A tyrosine on a helix, with an arginine and two leucines close by, was the landmark of the site studied here. The target was a BadM/Rrf2 family transcriptional regulator from unclassified candidate division Zixibacteria, possibly a single domain of it.

Target sequence: MLSLKAQYGLRAIVALAANYGKGPIQAKEIASTQGVPVRYLELLLAQLRRARLVDANRGKNGGYILARDPGGITVWDVVTAFEGKMIITQLREPGTPEDNAHGLSFIWKEAEKKVIDYLASIKVADIMEMIRTGQEMYFI

Starting binder, 64 residues: SSISLSAEELEELFDDFEEYFDSADINPLLEFLDFFEGFVDPDDPEAVAAIRRLYERVERRRRQ

Computed backbone of the complex, before any changes:
Amino acid sequence: MLSLKAQYGLRAIVALAANYGKGPIQAKEIASTQGVPVRYLELLLAQLRRARLVDANRGKNGGYILARDPGGITVWDVVTAFEGKMIITQLREPGTPEDNAHGLSFIWKEAEKKVIDYLASIKVADIMEMIRTGQEMYFI
Amino acid sequence: SSISLSAEELEELFDDFEEYFDSADINPLLEFLDFFEGFVDPDDPEAVAAIRRLYERVERRRRQ
């Protein structure tokens, strides 16, 4: 359902949120702690910066930071940075044109809407709170 | 500055990625190539050729 790049992008956002207000983190440090290959992470961070969710600082003390407060970023914001507004690619074209001809496309649209609404309801700050209280994770 | 991947960087990145993610499932490899292609300068014929070779390499695995 969600692409691998969106899932790994969310891990990067969570890592940056954990250090929010404490200065930039280098890509290699994020990759080391999140189990993501460094070169891949650098591409993910470039895309997140393009979406204005992450800022990059240059120089010897450089690295990456969140562009805004974790309470102002949703999981949906992160997903749309990689997928645009459509995250259920297999459901967009459900195998046969006959689904549309028989008026069945509403099923796929409602499923998409429910996924979007759920992901938009989750702030990165909520994820950080769940981690802080020791709730076993279900971070992504 | 925008990030562009050279042919050599594409090959190295894919080789690293392929080793990291078990080659038994090609779907992750296809997703990564689609993402890498977004960093290919279409006016760089070596990089364009490299990304096409990598897609063909993944497709051959599907048929084996």

All structures and changes in binding were computed rather than measured. Each variant was made from, and compared with, the best design so far, called the reference. All mutations were in the binder.

## Variant 1: I3V + F21L

I3V + F21L shrank two hydrophobic loop residues in the starting design, which had no reliable placement on the target. Here the pair kept predicted binding about steady. The variant could not be placed either, so it revealed little about these positions and was set aside.

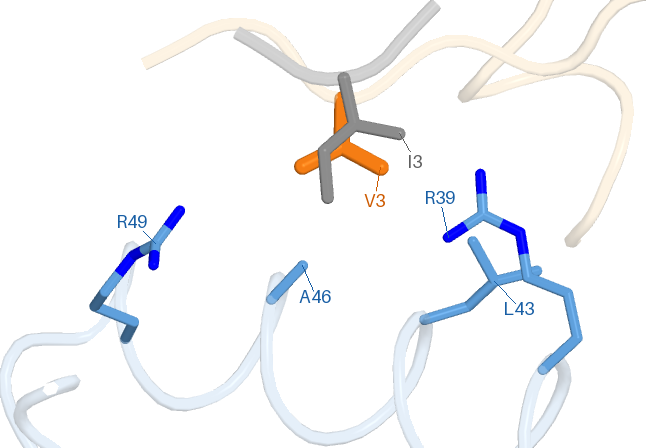
I3V near target R39, L43, A46 and R49, with the old side chain gray, the new one orange and target residues blue. Throughout, dashed lines are the polar contacts of just the one model drawn; a bond that most other predictions lack is treated as absent in the text.

## Variant 2: P28D + E31D

P28D + E31D altered two residues of helix 2, neither with defined contacts yet. Predicted affinity afterwards stood above that of the reference, and both mutations were kept. The binder now had a credible position, with D28 against target L4 and D31 in a salt bridge with target K5. A short acid may suit this lysine, and replacing proline may have helped the helix, but the effects were not separated.

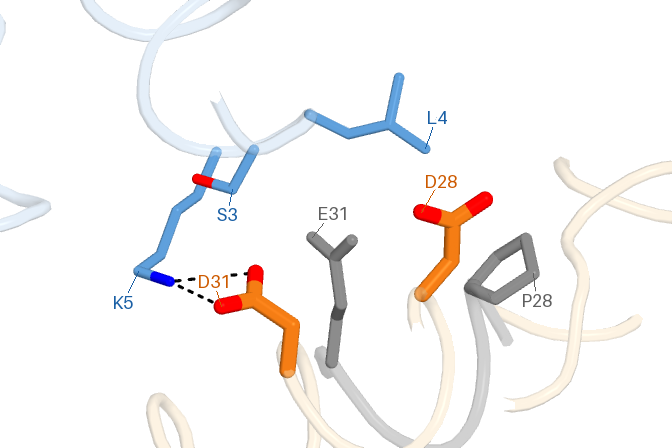
P28D + E31D with target S3, L4 and K5.

## Variant 3: E12Q

E12Q neutralized a helix 1 glutamate that formed a salt bridge with target R39. The modelled interface was likely far worse than that of the reference, and the binder lost its defined position. Glutamine has nearly the same shape, which suggested that the negative charge mattered.

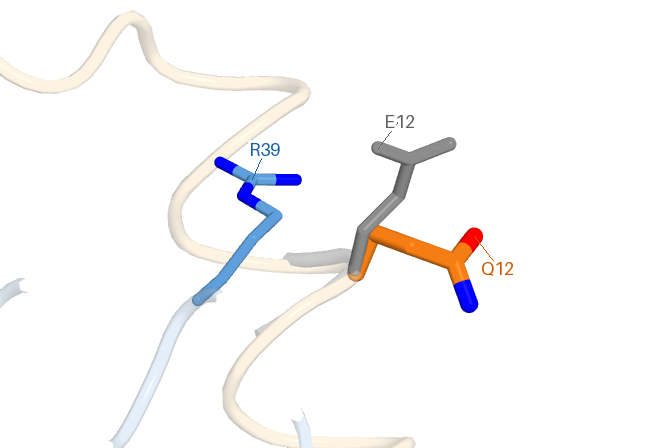
E12Q laid onto the earlier design's pose, with target R39.

## Variant 4: I3F

I3F enlarged a loop residue that rested on target L43. Relative to the reference, it made a poorer predicted binder. F3 still met that leucine, now joined by binder L13, but binder D28 left target L4. The larger ring may have shifted the binder at the expense of its other edge.

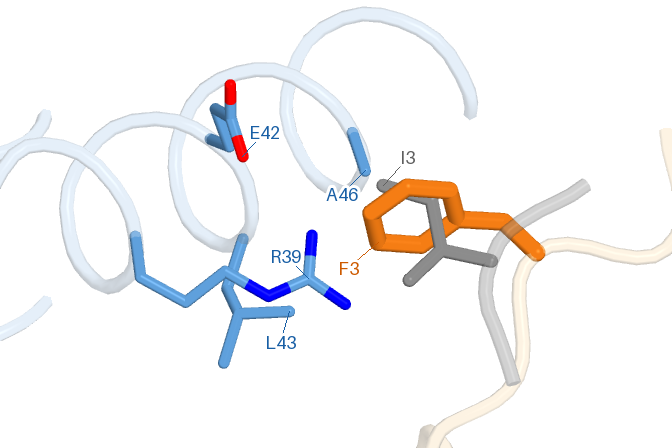
I3F with target R39, E42, L43 and A46.

## Variant 5: E9F

E9F replaced the other helix 1 glutamate paired with target R39. Following this mutation, the target was expected to be bound far worse than by the reference. No dependable binding arrangement remained, possibly because a neutral ring could not supply the negative charge that complements arginine.

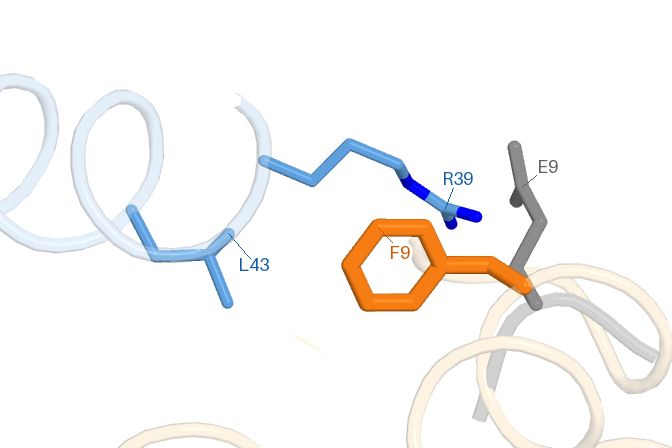
E9F laid onto the earlier design's pose, with target R39 and L43.

## Variant 6: L5F + F35V

Before L5F + F35V, binder L5 touched target L43, and F35 in helix 2 lay among target K5, Y40, L43, L44, Q47 and F82. Here the pair lowered predicted binding sharply, and the complex became ill-defined. Valine probably could not fill the space left by the ring, although crowding by F5 may also have contributed.

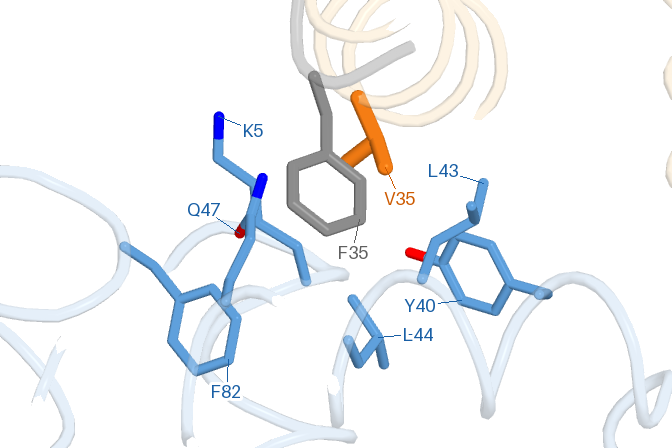
F35V with target K5, Y40, L43, L44, Q47 and F82.

## Variant 7: F36L

F36L trimmed a helix 2 residue in contact with target L43. Computed affinity stood above that of the reference, and the mutation was carried forward. L36 only grazed the target leucine, and binder F32 left target L4. These losses did not explain the gain, though a smaller side chain may have let its neighbours settle better.

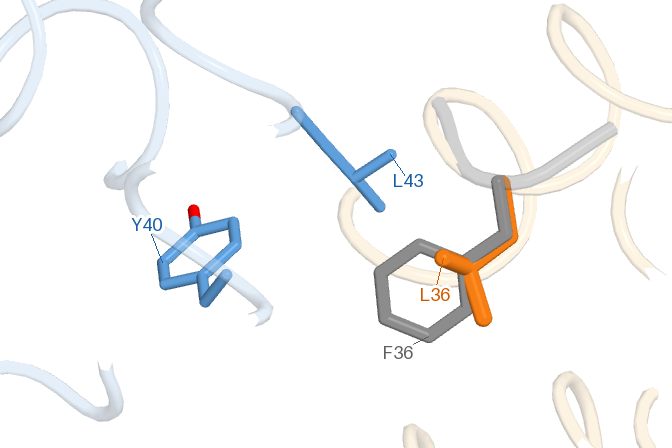
F36L with target Y40 and L43.

## Variant 8: S2D

S2D added an acid to the N-terminal loop, where serine had no lasting target contact. The predicted interface was likely better than the reference's, and this variant replaced it. D2 had no stable partner either, but binder I3 reached target A46 and binder L13 reached target L43. Attraction toward nearby target arginines may have drawn the loop in.

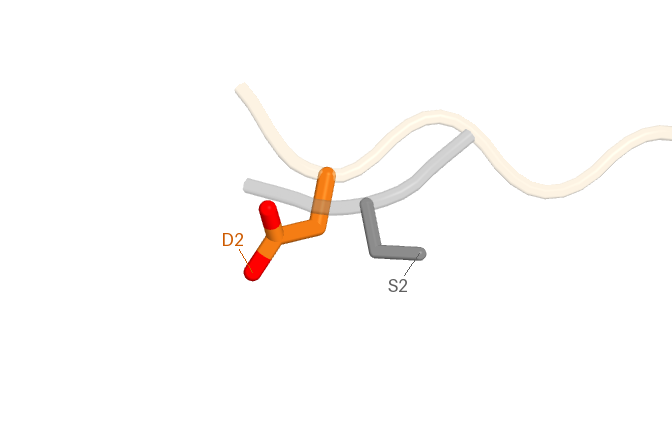
S2D, with no target residue close enough to be drawn.

## Variant 9: E9K + F21D

E9K + F21D reversed the charge of E9, by now only brushing target R39, and replaced a loop ring lying against target Y8 and Y40. Relative to the reference, the pair made a far poorer predicted binder. K9 just reached target R39, and D21 just reached target Y8. Binder I3, L13 and Y20 lost target A46, L43 and V36, respectively. Charge repulsion and lost aromatic packing were both plausible causes.

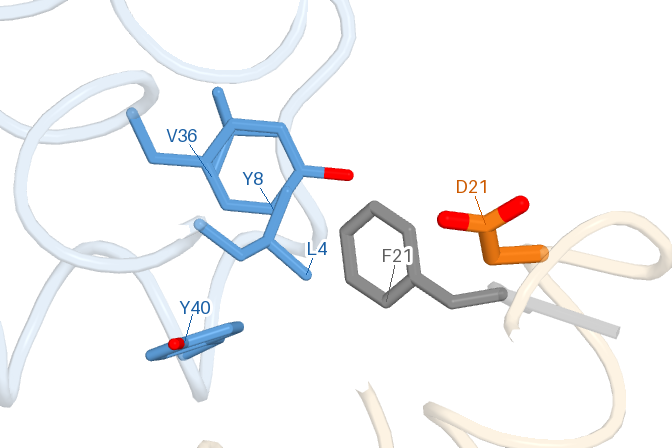
F21D with target L4, Y8, V36 and Y40.

## Variant 10: F35M

F35M put a flexible chain in place of the ring contacting target K5, Y40, L43, L44, Q47 and F82. The target was then expected to be bound worse than by the reference. M35 kept all these partners except F82, while binder I3 and L5 lost their hydrophobic contacts. New polar links, from binder S1 to target R50 and binder D34 to target K5, did not compensate. The hollow appeared to favor a broad, rigid side chain.

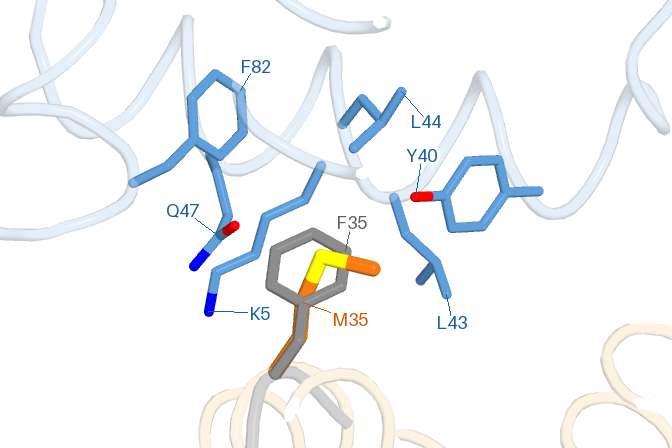
F35M with target K5, Y40, L43, L44, Q47 and F82.

## Variant 11: S1G + F21K

S1G + F21K changed a serine that skimmed target A46, R49 and R58, along with the ring on target Y8 and Y40. Here the mutations greatly lowered predicted binding. G1 lightly touched target R50, and K21 lightly touched target Y8. Binder D34 gained a salt bridge with target K5, but binder L13 left target L43. Lysine probably covered the tyrosines poorly, although S1G was not tested separately.

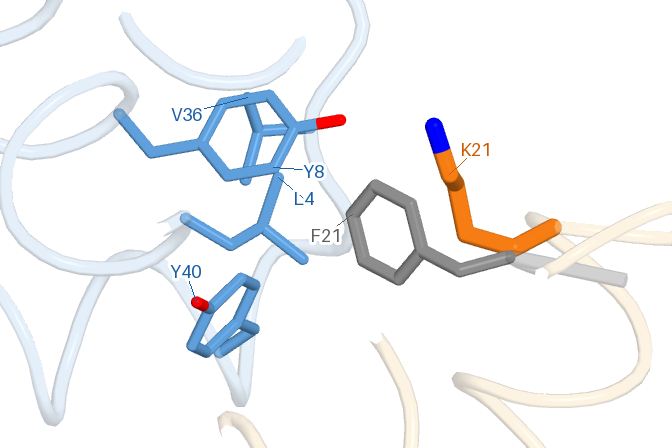
F21K with target L4, Y8, V36 and Y40.

## Variant 12: F21G

F21G removed the side chain resting on target Y8 and Y40. Modelled affinity stood far below that of the reference. G21 held no contact, and binder I3, L13 and G38 lost their links to target A46, L43 and R50, respectively. Binder D31 gained hydrogen bonds to the backbone of target L4 and K5. This single mutation suggested that the ring anchored the wider interface, though glycine may also have loosened the loop.

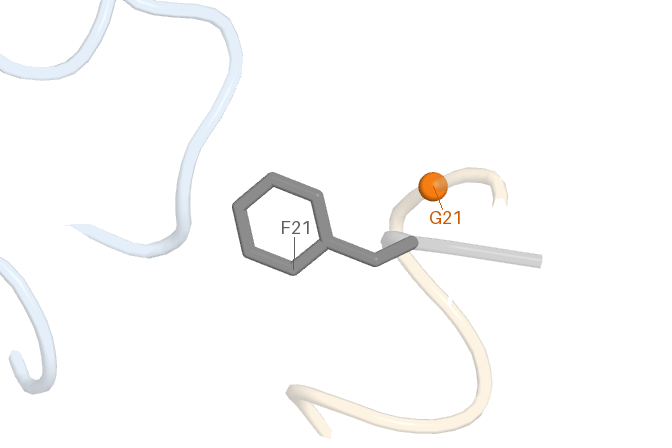
F21G, with the old binder laid onto the new pose and no target residue close enough to be drawn.

## Variant 13: F17H

F17H altered a helix 1 residue nestled against target L4 and Y40. The computed interface was likely far worse than that of the reference, and the binder could no longer be placed reliably. Histidine is aromatic but smaller and more polar, so this patch probably required a hydrophobic ring.

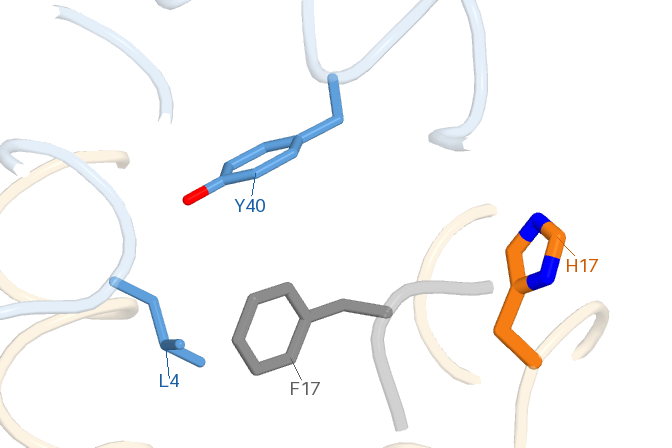
F17H laid onto the earlier design's pose, with target L4 and Y40.

## Variant 14: Y20F

Y20F removed the hydroxyl from a helix 1 tyrosine that lay along target G35, V36 and P37 and hydrogen-bonded to the G35 backbone. It made a better predicted binder than the reference and was retained. F20 kept the packing without the hydrogen bond, while binder F35 lost target Y40. The hydroxyl may have cost more to shield from water than its bond returned.

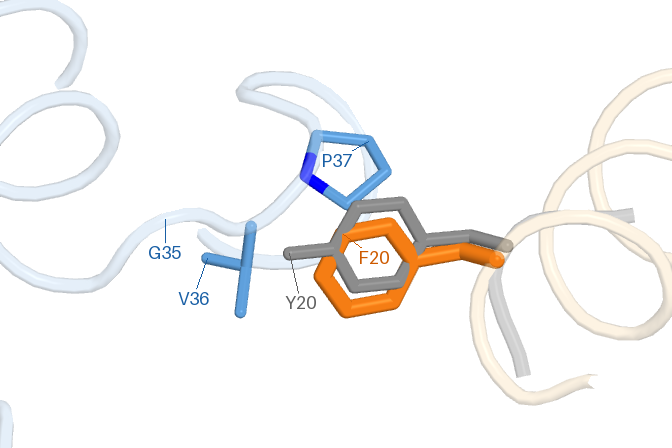
Y20F with target G35, V36 and P37.

## Variant 15: L13V + D16E

L13V + D16E shortened a helix 1 leucine touching target R39 and L43 and lengthened an aspartate that scarcely reached R39. The target was expected to be bound about as well as by the reference, which stayed in place. V13 kept both partners and E16 formed a salt bridge with target R39, but binder I3 left target L43. The gain and loss may have offset each other.

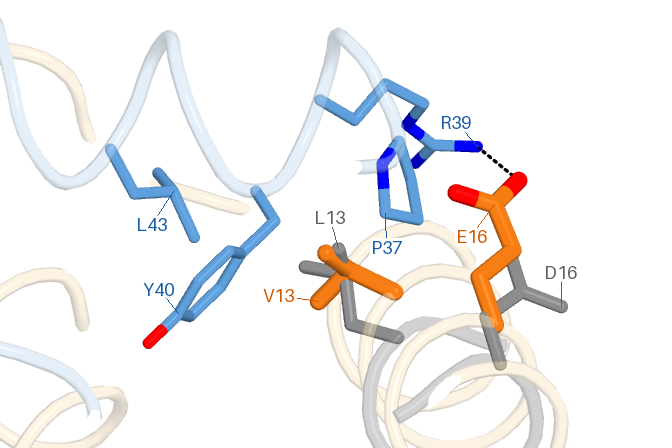
L13V + D16E with target P37, R39, Y40 and L43.

## Variant 16: L13V

L13V alone shortened the same leucine on target R39 and L43. Here it kept predicted binding about steady and was not adopted. V13 again held both contacts, while binder I3 lost target L43 and binder E12 lost its salt bridge with target R39. Valine therefore seemed adequate, and D16E had apparently added little. The charge of E12 may have mattered more than its exact pairing.

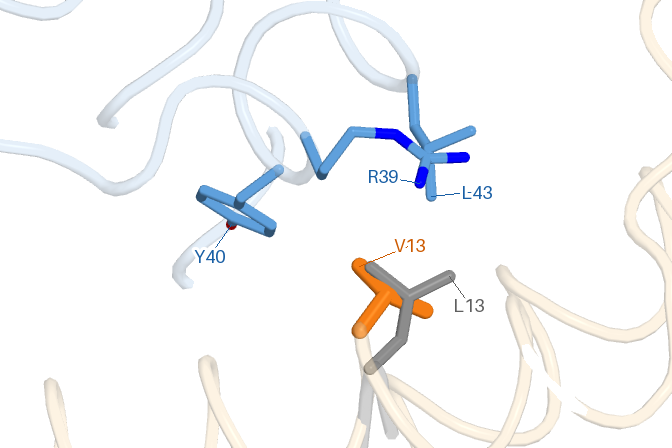
L13V with target R39, Y40 and L43.

## Final design and requirements of the site

The best design was variant 14, carrying S2D + Y20F + P28D + E31D + F36L. It had a confidently modelled interface and far better predicted binding than the start.

Final binder: SDISLSAEELEELFDDFEEFFDSADINDLLDFLDFLEGFVDPDDPEAVAAIRRLYERVERRRRQ

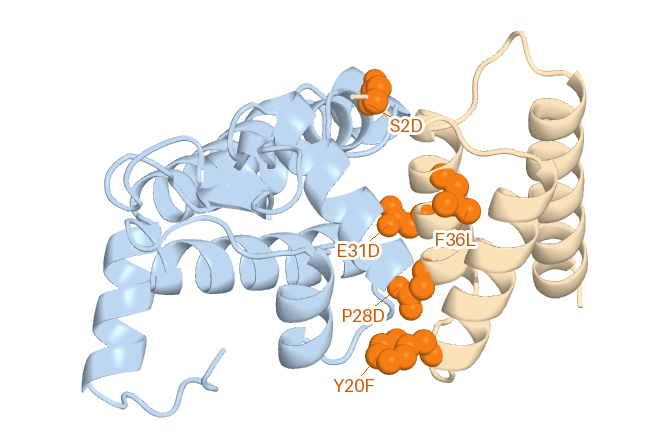
The final complex, with the target pale blue, the binder pale orange and side chains that differ from the start as orange spheres.

The predictions favored a hydrophobic centre built on phenylalanines. Binder F17 and F21 covered target L4 and Y40, with F21 also reaching Y8. Binder F20 lay on the target's G35 to P37 loop, and binder F35 sat among target K5, L43, L44, Q47 and F82. Binder F32 on target Y40 and binder F39 on target L43, A46 and R50 completed this surface but were never varied. Around target L43, the model favored aliphatic residues: isoleucine at binder position 3, leucine or valine at 13, and leucine at 36.

At the rim, the predictions favored acids facing the target's basic residues. In the final design, binder D2 paired with target R50, binder E12 with target R39, and binder D31 with target K5, despite the like charge of target E83 nearby. D31 was tested only together with D28, which lay against target L4.

The predictions argued against removing the acids at binder positions 9 and 12, enlarging position 3 to a ring, or replacing the rings at 17, 21 and 35 with smaller, more polar or more flexible residues. Extra salt bridges and hydrogen bonds did not make up for lost hydrophobic packing in these models.